A glycine lies in an exposed strand of the target, a PAS domain-containing protein from Myxococcota. With no side chain of its own, it leaves an open spot beside a phenylalanine and an isoleucine. The 78-residue minibinder described here was modelled against this surface.

Target sequence: MADDVTLQQLVDALPPRIWYLTSNGQDMWCRRPYGFLFSTGQSAEEFAKAMGTGEELFAVGLDVGNLISDEMLDGLRNTAVTRLFIDPAIDPATGDVHGKILRLSPLT

Starting binder: SMVELEIEANDGEVFDVDVDLDDGDVVVIVIDPKYFFAAYMRLDVRYDDVYDAAEYVRENKEEILKKAKEYREIRLNQ

In the starting model, the binder's fourth strand paired with the target backbone at Val97, Ile101 and that glycine, Gly99. The binder's second strand offered acidic side chains to target Arg83 and Arg103, and its helix lay against target Asp96 and His98. All structures and effects on binding here came from computation rather than experiment. Each design was built on and compared with the template, meaning the best sequence up to that point.

## Phe36 to Trp and Arg42 to Asn

Both changes fell in the binder's pairing strand. Phe36 had rested against target Ala2 and shared a backbone hydrogen bond with Ile101, while Arg42 had used its backbone to bond to target Asp96.

The design was predicted to bind about as well as the template, which was kept. Trp36 retained the backbone bond and leaned on target Lys100 and Leu102, whereas Asn42 only grazed Asp96. Either both changes mattered little or their effects cancelled.

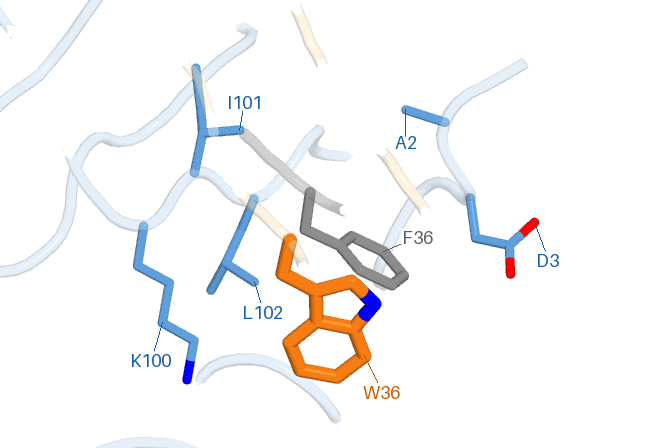
Binder Phe36 (gray) to Trp (orange), with target Ala2, Asp3, Lys100, Ile101 and Leu102 in blue. Only one of the repeated predictions is pictured each time, with dashes for its possible hydrogen bonds; only those that persist from model to model count as bonds in the text.

## Asp18 to Pro

Asp18, in the binder's second strand, had formed a hydrogen bond with target Tyr34 and a salt bridge with Arg83.

With proline there, the design underperformed badly in silico and was dropped. It could not be placed reliably on the target. Proline lacks both the carboxylate and the backbone NH, so it may have disturbed the strand as well as removing the polar contacts.

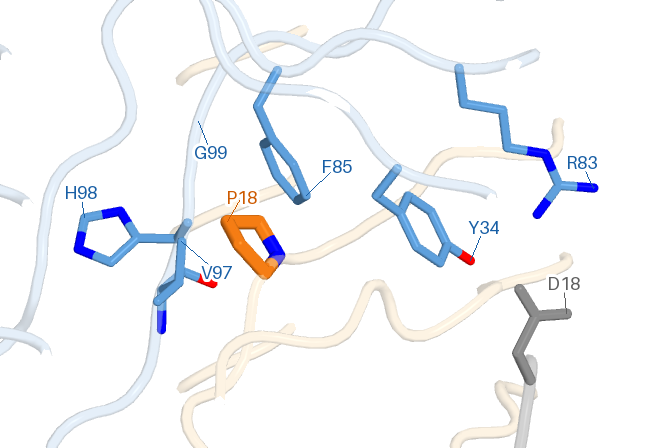
Binder Asp18 to Pro, overlaid on the template's pose, with target residues including Tyr34, Arg83 and Phe85.

## Ala38 to Gly

Midway along the binder's pairing strand, Ala38 had bonded to the backbone of target Gly99 and tucked its methyl group against Phe85 and Ile101.

Predicted binding was far worse, with no dependable bound arrangement, and the template stood. Losing the methyl probably left a hydrophobic gap, and glycine's flexibility may also have loosened the strand.

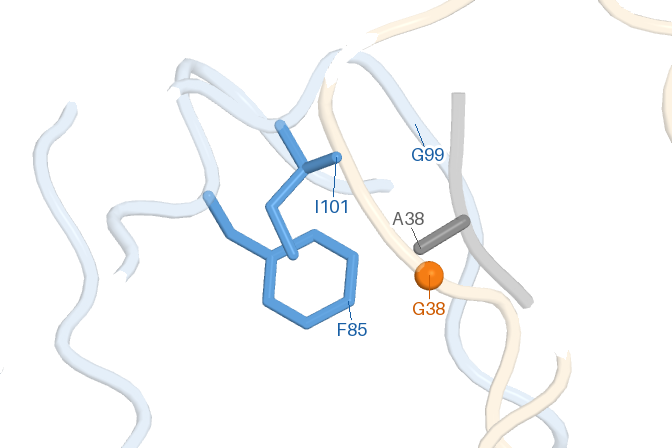
Binder Ala38 to Gly, overlaid on the template's pose, with target Phe85, Gly99 and Ile101.

## Tyr40 to Glu

Further along that strand, binder Tyr40 had hydrogen-bonded to target Arg31. It also lay against Val97 and paired with its backbone.

This design underperformed the template by a wide margin in silico and was set aside. No trustworthy complex emerged. Although glutamate might seem a natural partner for arginine, it likely made a poor substitute for a ring covering nonpolar surface.

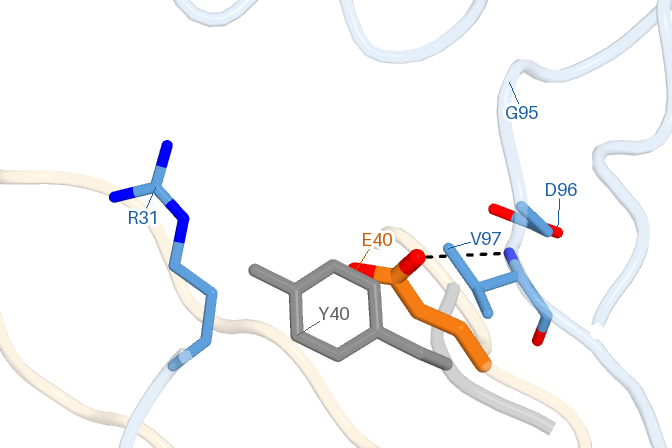
Binder Tyr40 to Glu, with target Arg31, Gly95, Asp96 and Val97.

## Tyr40 to Leu and Arg75 to Trp

Here binder Tyr40, the partner of target Arg31 and Val97, changed together with Arg75 in the binder's helix. That arginine had touched target Gly99 and hydrogen-bonded to the backbones of Asp87 and His98.

The design was predicted to bind far worse, so neither change was kept. Its position on the target was uncertain. Leucine may have been unable to replace the broad, flat ring, but this design alone could not assign the loss to either change.

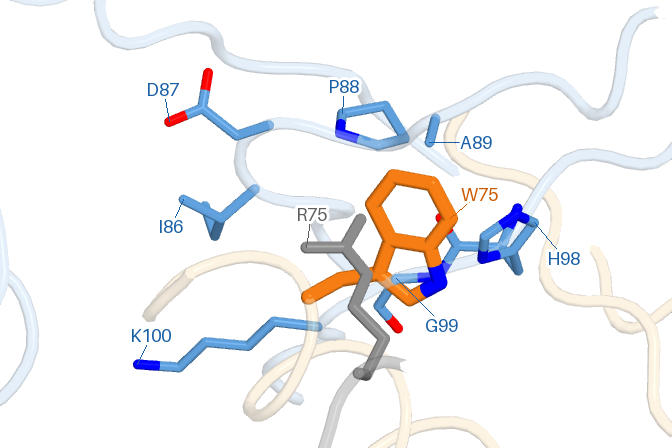
Binder Arg75 to Trp, overlaid on the template's pose, with target residues including Asp87, His98, Gly99 and Lys100.

## Ala38 to Asn

This change put a larger, polar side chain where binder Ala38 had met target Phe85 and Ile101.

In silico, the design underperformed severely, and alanine stayed. The model settled on no convincing complex. An amide probably fitted poorly in this tight, nonpolar spot. Together with the glycine result, that suggested room for about a methyl group, and a cost for leaving it empty.

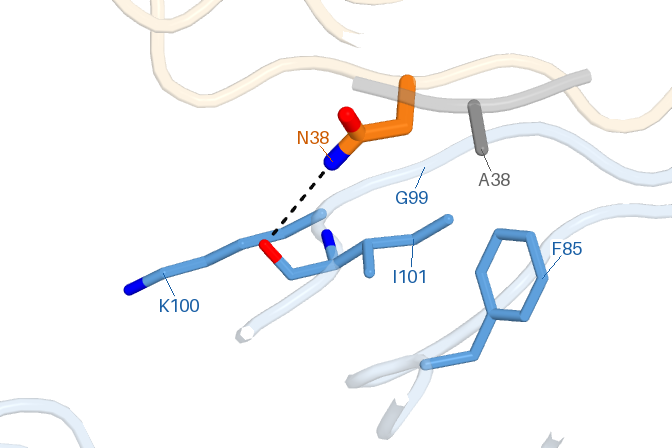
Binder Ala38 to Asn, with target Phe85, Gly99, Lys100 and Ile101.

## Arg42 to Tyr

Binder Arg42, whose backbone had bonded to target Asp96, was now changed on its own.

Predicted binding was essentially unchanged, and so the template remained. Tyr42 made the same bond. A contact through the main chain asks little of the side chain, which likely explained the tolerance.

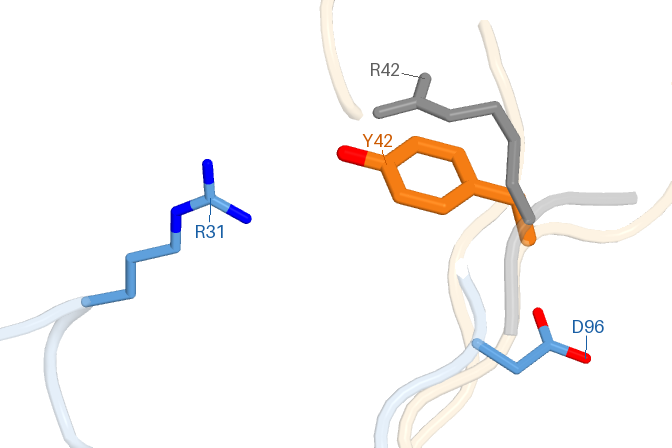
Binder Arg42 to Tyr, with target Arg31 and Asp96.

## Asp20 to Met

Asp20 sat in the binder's second strand and had no consistent contact with the target.

The methionine design outperformed the template in silico and took its place. Met20 only brushed target Arg32 and Tyr34. Elsewhere, binder Tyr40 gained packing against target Phe85, and binder Arg42 came near the like-charged target Arg31. A nonpolar side chain may have suited the edge of Tyr34 better than a carboxylate, though the benefit could have been indirect.

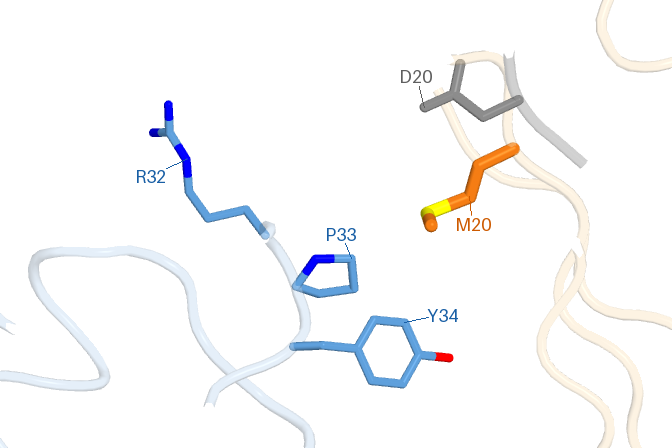
Binder Asp20 to Met, with target Arg32, Pro33 and Tyr34.

## Met20 to Glu

The binder's new Met20, in light contact with target Arg32 and Tyr34, was exchanged for an acid of similar length.

The result was predicted to bind far worse, and methionine was retained. With no reliable complex to inspect, the simplest inference was that this position disfavored negative charge, despite the nearby arginine. The contacts did not explain why the original aspartate had been better tolerated.

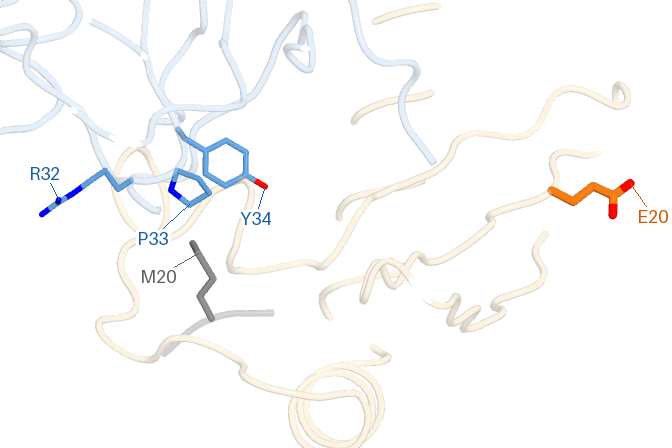
Binder Met20 to Glu, overlaid on the template's pose, with target Arg32, Pro33 and Tyr34.

## Arg75 to Trp

The helix change returned, this time with binder Tyr40 intact. In the current template, Arg75 simply rested on target Gly99.

This design was predicted to bind better and became the template. Trp75 spread across target His98, Gly99 and Lys100, its broad ring probably suiting the flat surface around the glycine. Binder Ile31 and Tyr40 also gained packing against target Arg103 and Arg31, respectively, and the close approach of binder Arg42 to Arg31 disappeared. In hindsight, Tyr40 to Leu was the likelier cause of the earlier pair's loss, although the templates differed at position 20.

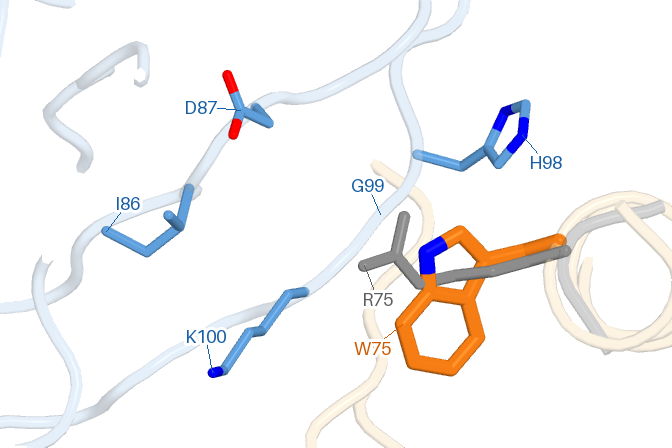
Binder Arg75 to Trp, with target Ile86, Asp87, His98, Gly99 and Lys100.

## Ile29 to Val and Phe36 to Gln

Ile29, in the binder's third strand, had pressed against target Tyr34. Binder Phe36 by now held only its backbone bond to target Ile101.

Together, the changes outperformed the template in silico, and both were carried forward. Val29 and Gln36 preserved those contacts, while binder Asp18 gained packing against Tyr34. The smaller valine may have let its neighbors settle, or glutamine may have suited a position where the ring had little to do. Neither change was tested alone.

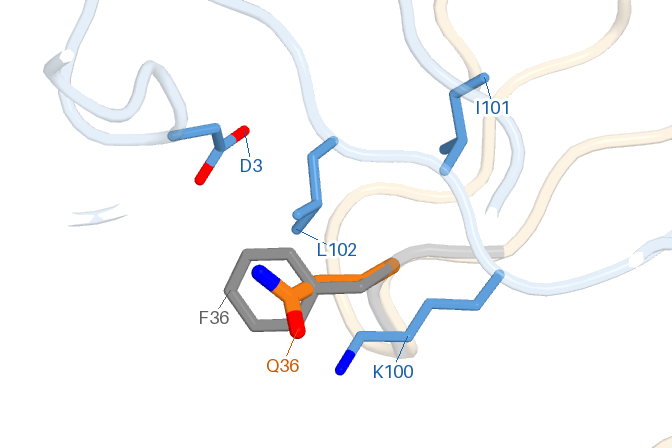
Binder Phe36 to Gln, with target Asp3, Lys100, Ile101 and Leu102.

## Phe37 to Gln and Ala39 to Tyr

These positions shared one face of the binder's pairing strand. Phe37 had covered target His98 and Gly99, and Ala39 had made glancing contact with Val97 and His98.

The design was predicted to bind worse and was not adopted. Gln37 reached only Gly99, and Tyr39 added no firmer contact despite its size. Binder Trp75 also lost its packing against target Gly99 and Lys100. Perhaps Phe37 had supported the tryptophan, or the new tyrosine crowded the helix.

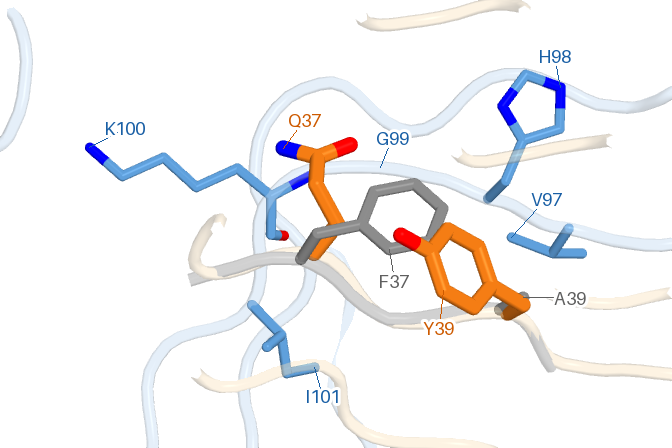
Binder Phe37 to Gln and Ala39 to Tyr, with target Val97 through Ile101.

## Glu4 to Gln

In the template, Glu4 on the binder's first strand formed a salt bridge with target Arg83.

The neutral amide performed on a par with it in silico, and glutamate stayed. Gln4 scarcely reached Arg83. The bridge appeared dispensable, possibly because binder Asp18 already paired with the same arginine.

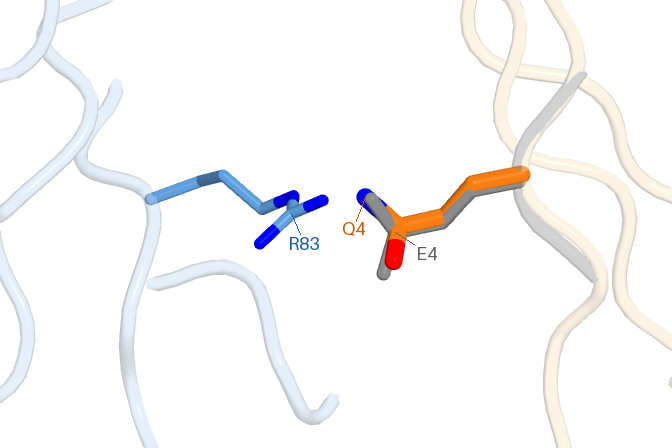
Binder Glu4 to Gln, with target Arg83.

## Met20 to Leu

By this stage, binder Met20 had settled against target Tyr34.

Leucine made no appreciable difference to predicted binding, leaving the template as it was. Leu20 lay against the same ring. With methionine and leucine both ahead of the acids, nonpolar character seemed to matter more here than exact shape.

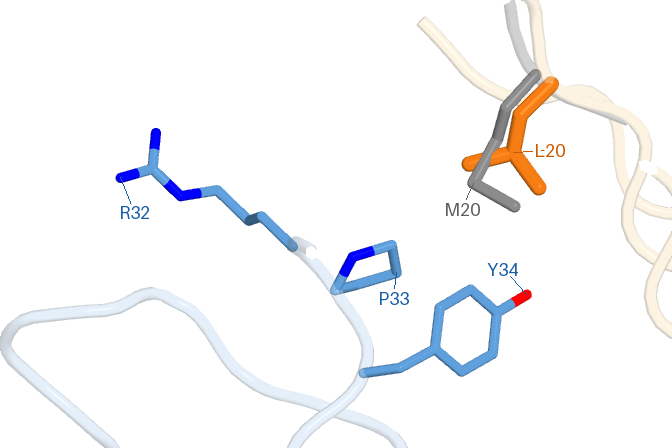
Binder Met20 to Leu, with target Arg32, Pro33 and Tyr34.

## Asp18 to Ala and Tyr40 to Phe

Binder Asp18 had touched and hydrogen-bonded to target Tyr34 while bridging to Arg83. Binder Tyr40 had nestled among target Arg31, Tyr34, Phe85 and Val97.

The combination underperformed in silico and was discarded. Phe40 kept the tyrosine's contacts, including the backbone bond to Val97. Ala18, however, hardly reached its former partners, and binder Ile31 lost contact with target Arg103. That pointed toward the missing carboxylate, though a role for the tyrosine hydroxyl could not be excluded.

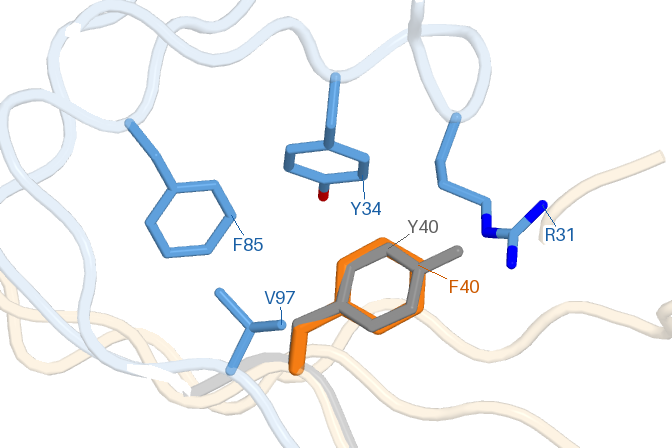
Binder Tyr40 to Phe, with target Arg31, Tyr34, Phe85 and Val97.

## Glu8 to Thr

Glu8, in the binder's first strand, had no lasting contact with the target.

The design roughly matched the template in silico and did not replace it. Thr8 found no partner either, presumably because it lay too far from the interface.

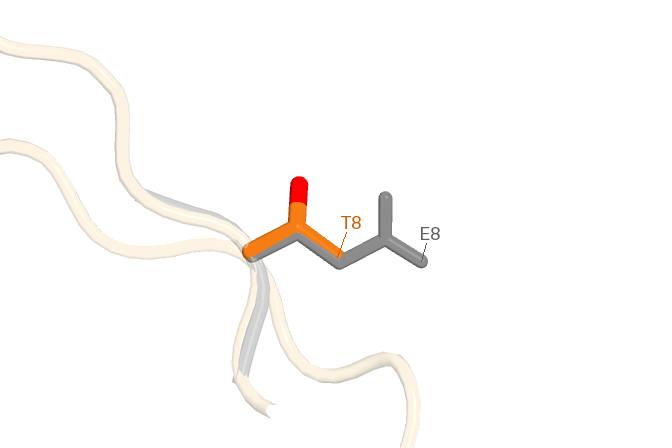
Binder Glu8 to Thr, with no target residue near enough to be drawn.

## What the predictions favored

The best design combined Asp20 to Met, Ile29 to Val, Phe36 to Gln and Arg75 to Trp. It was predicted to bind far better than the start, and its interface was modelled with confidence.

Final binder: SMVELEIEANDGEVFDVDVMLDDGDVVVVVIDPKYQFAAYMRLDVRYDDVYDAAEYVRENKEEILKKAKEYREIWLNQ

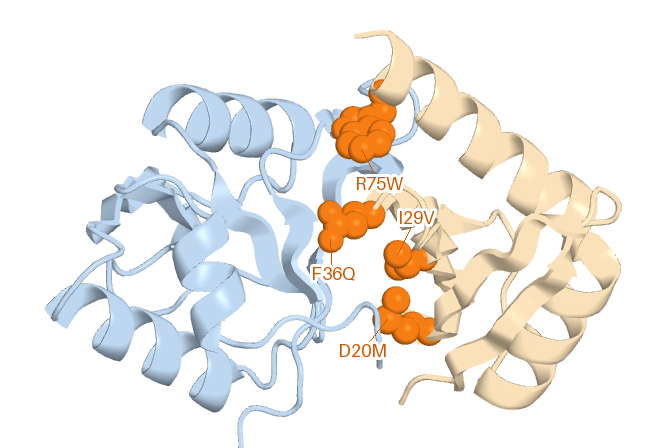
The final complex, with the target in pale blue, the binder in pale orange and side chains that differ from the start as orange spheres.

The predictions favored a binder strand paired with target Val97, Gly99 and Ile101. Along it, the preferred side chains were alanine at position 38, fitted against target Phe85 and Ile101, and an aromatic ring at 40. Positions 36 and 42 bonded through their backbones and allowed more variety. On the strand's other face, binder Phe37 joined Trp75 from the helix in covering target His98 and Gly99.

Around target Tyr34, the models favored a nonpolar residue at binder position 20 and an aspartate at 18 that also reached target Arg83. Other polar contacts were present but never varied: binder Asp16 with target Arg103, binder Lys67 with target Asp96, and binder Tyr71 with target Asp91, Thr94 and Asp96.

The binder choices to avoid, by these predictions, were proline at 18, glycine or asparagine at 38, and an acid at 20 or 40. Alanine at 18, leucine at 40, glutamine at 37 and tyrosine at 39 were also suspect, though each appeared only alongside another change.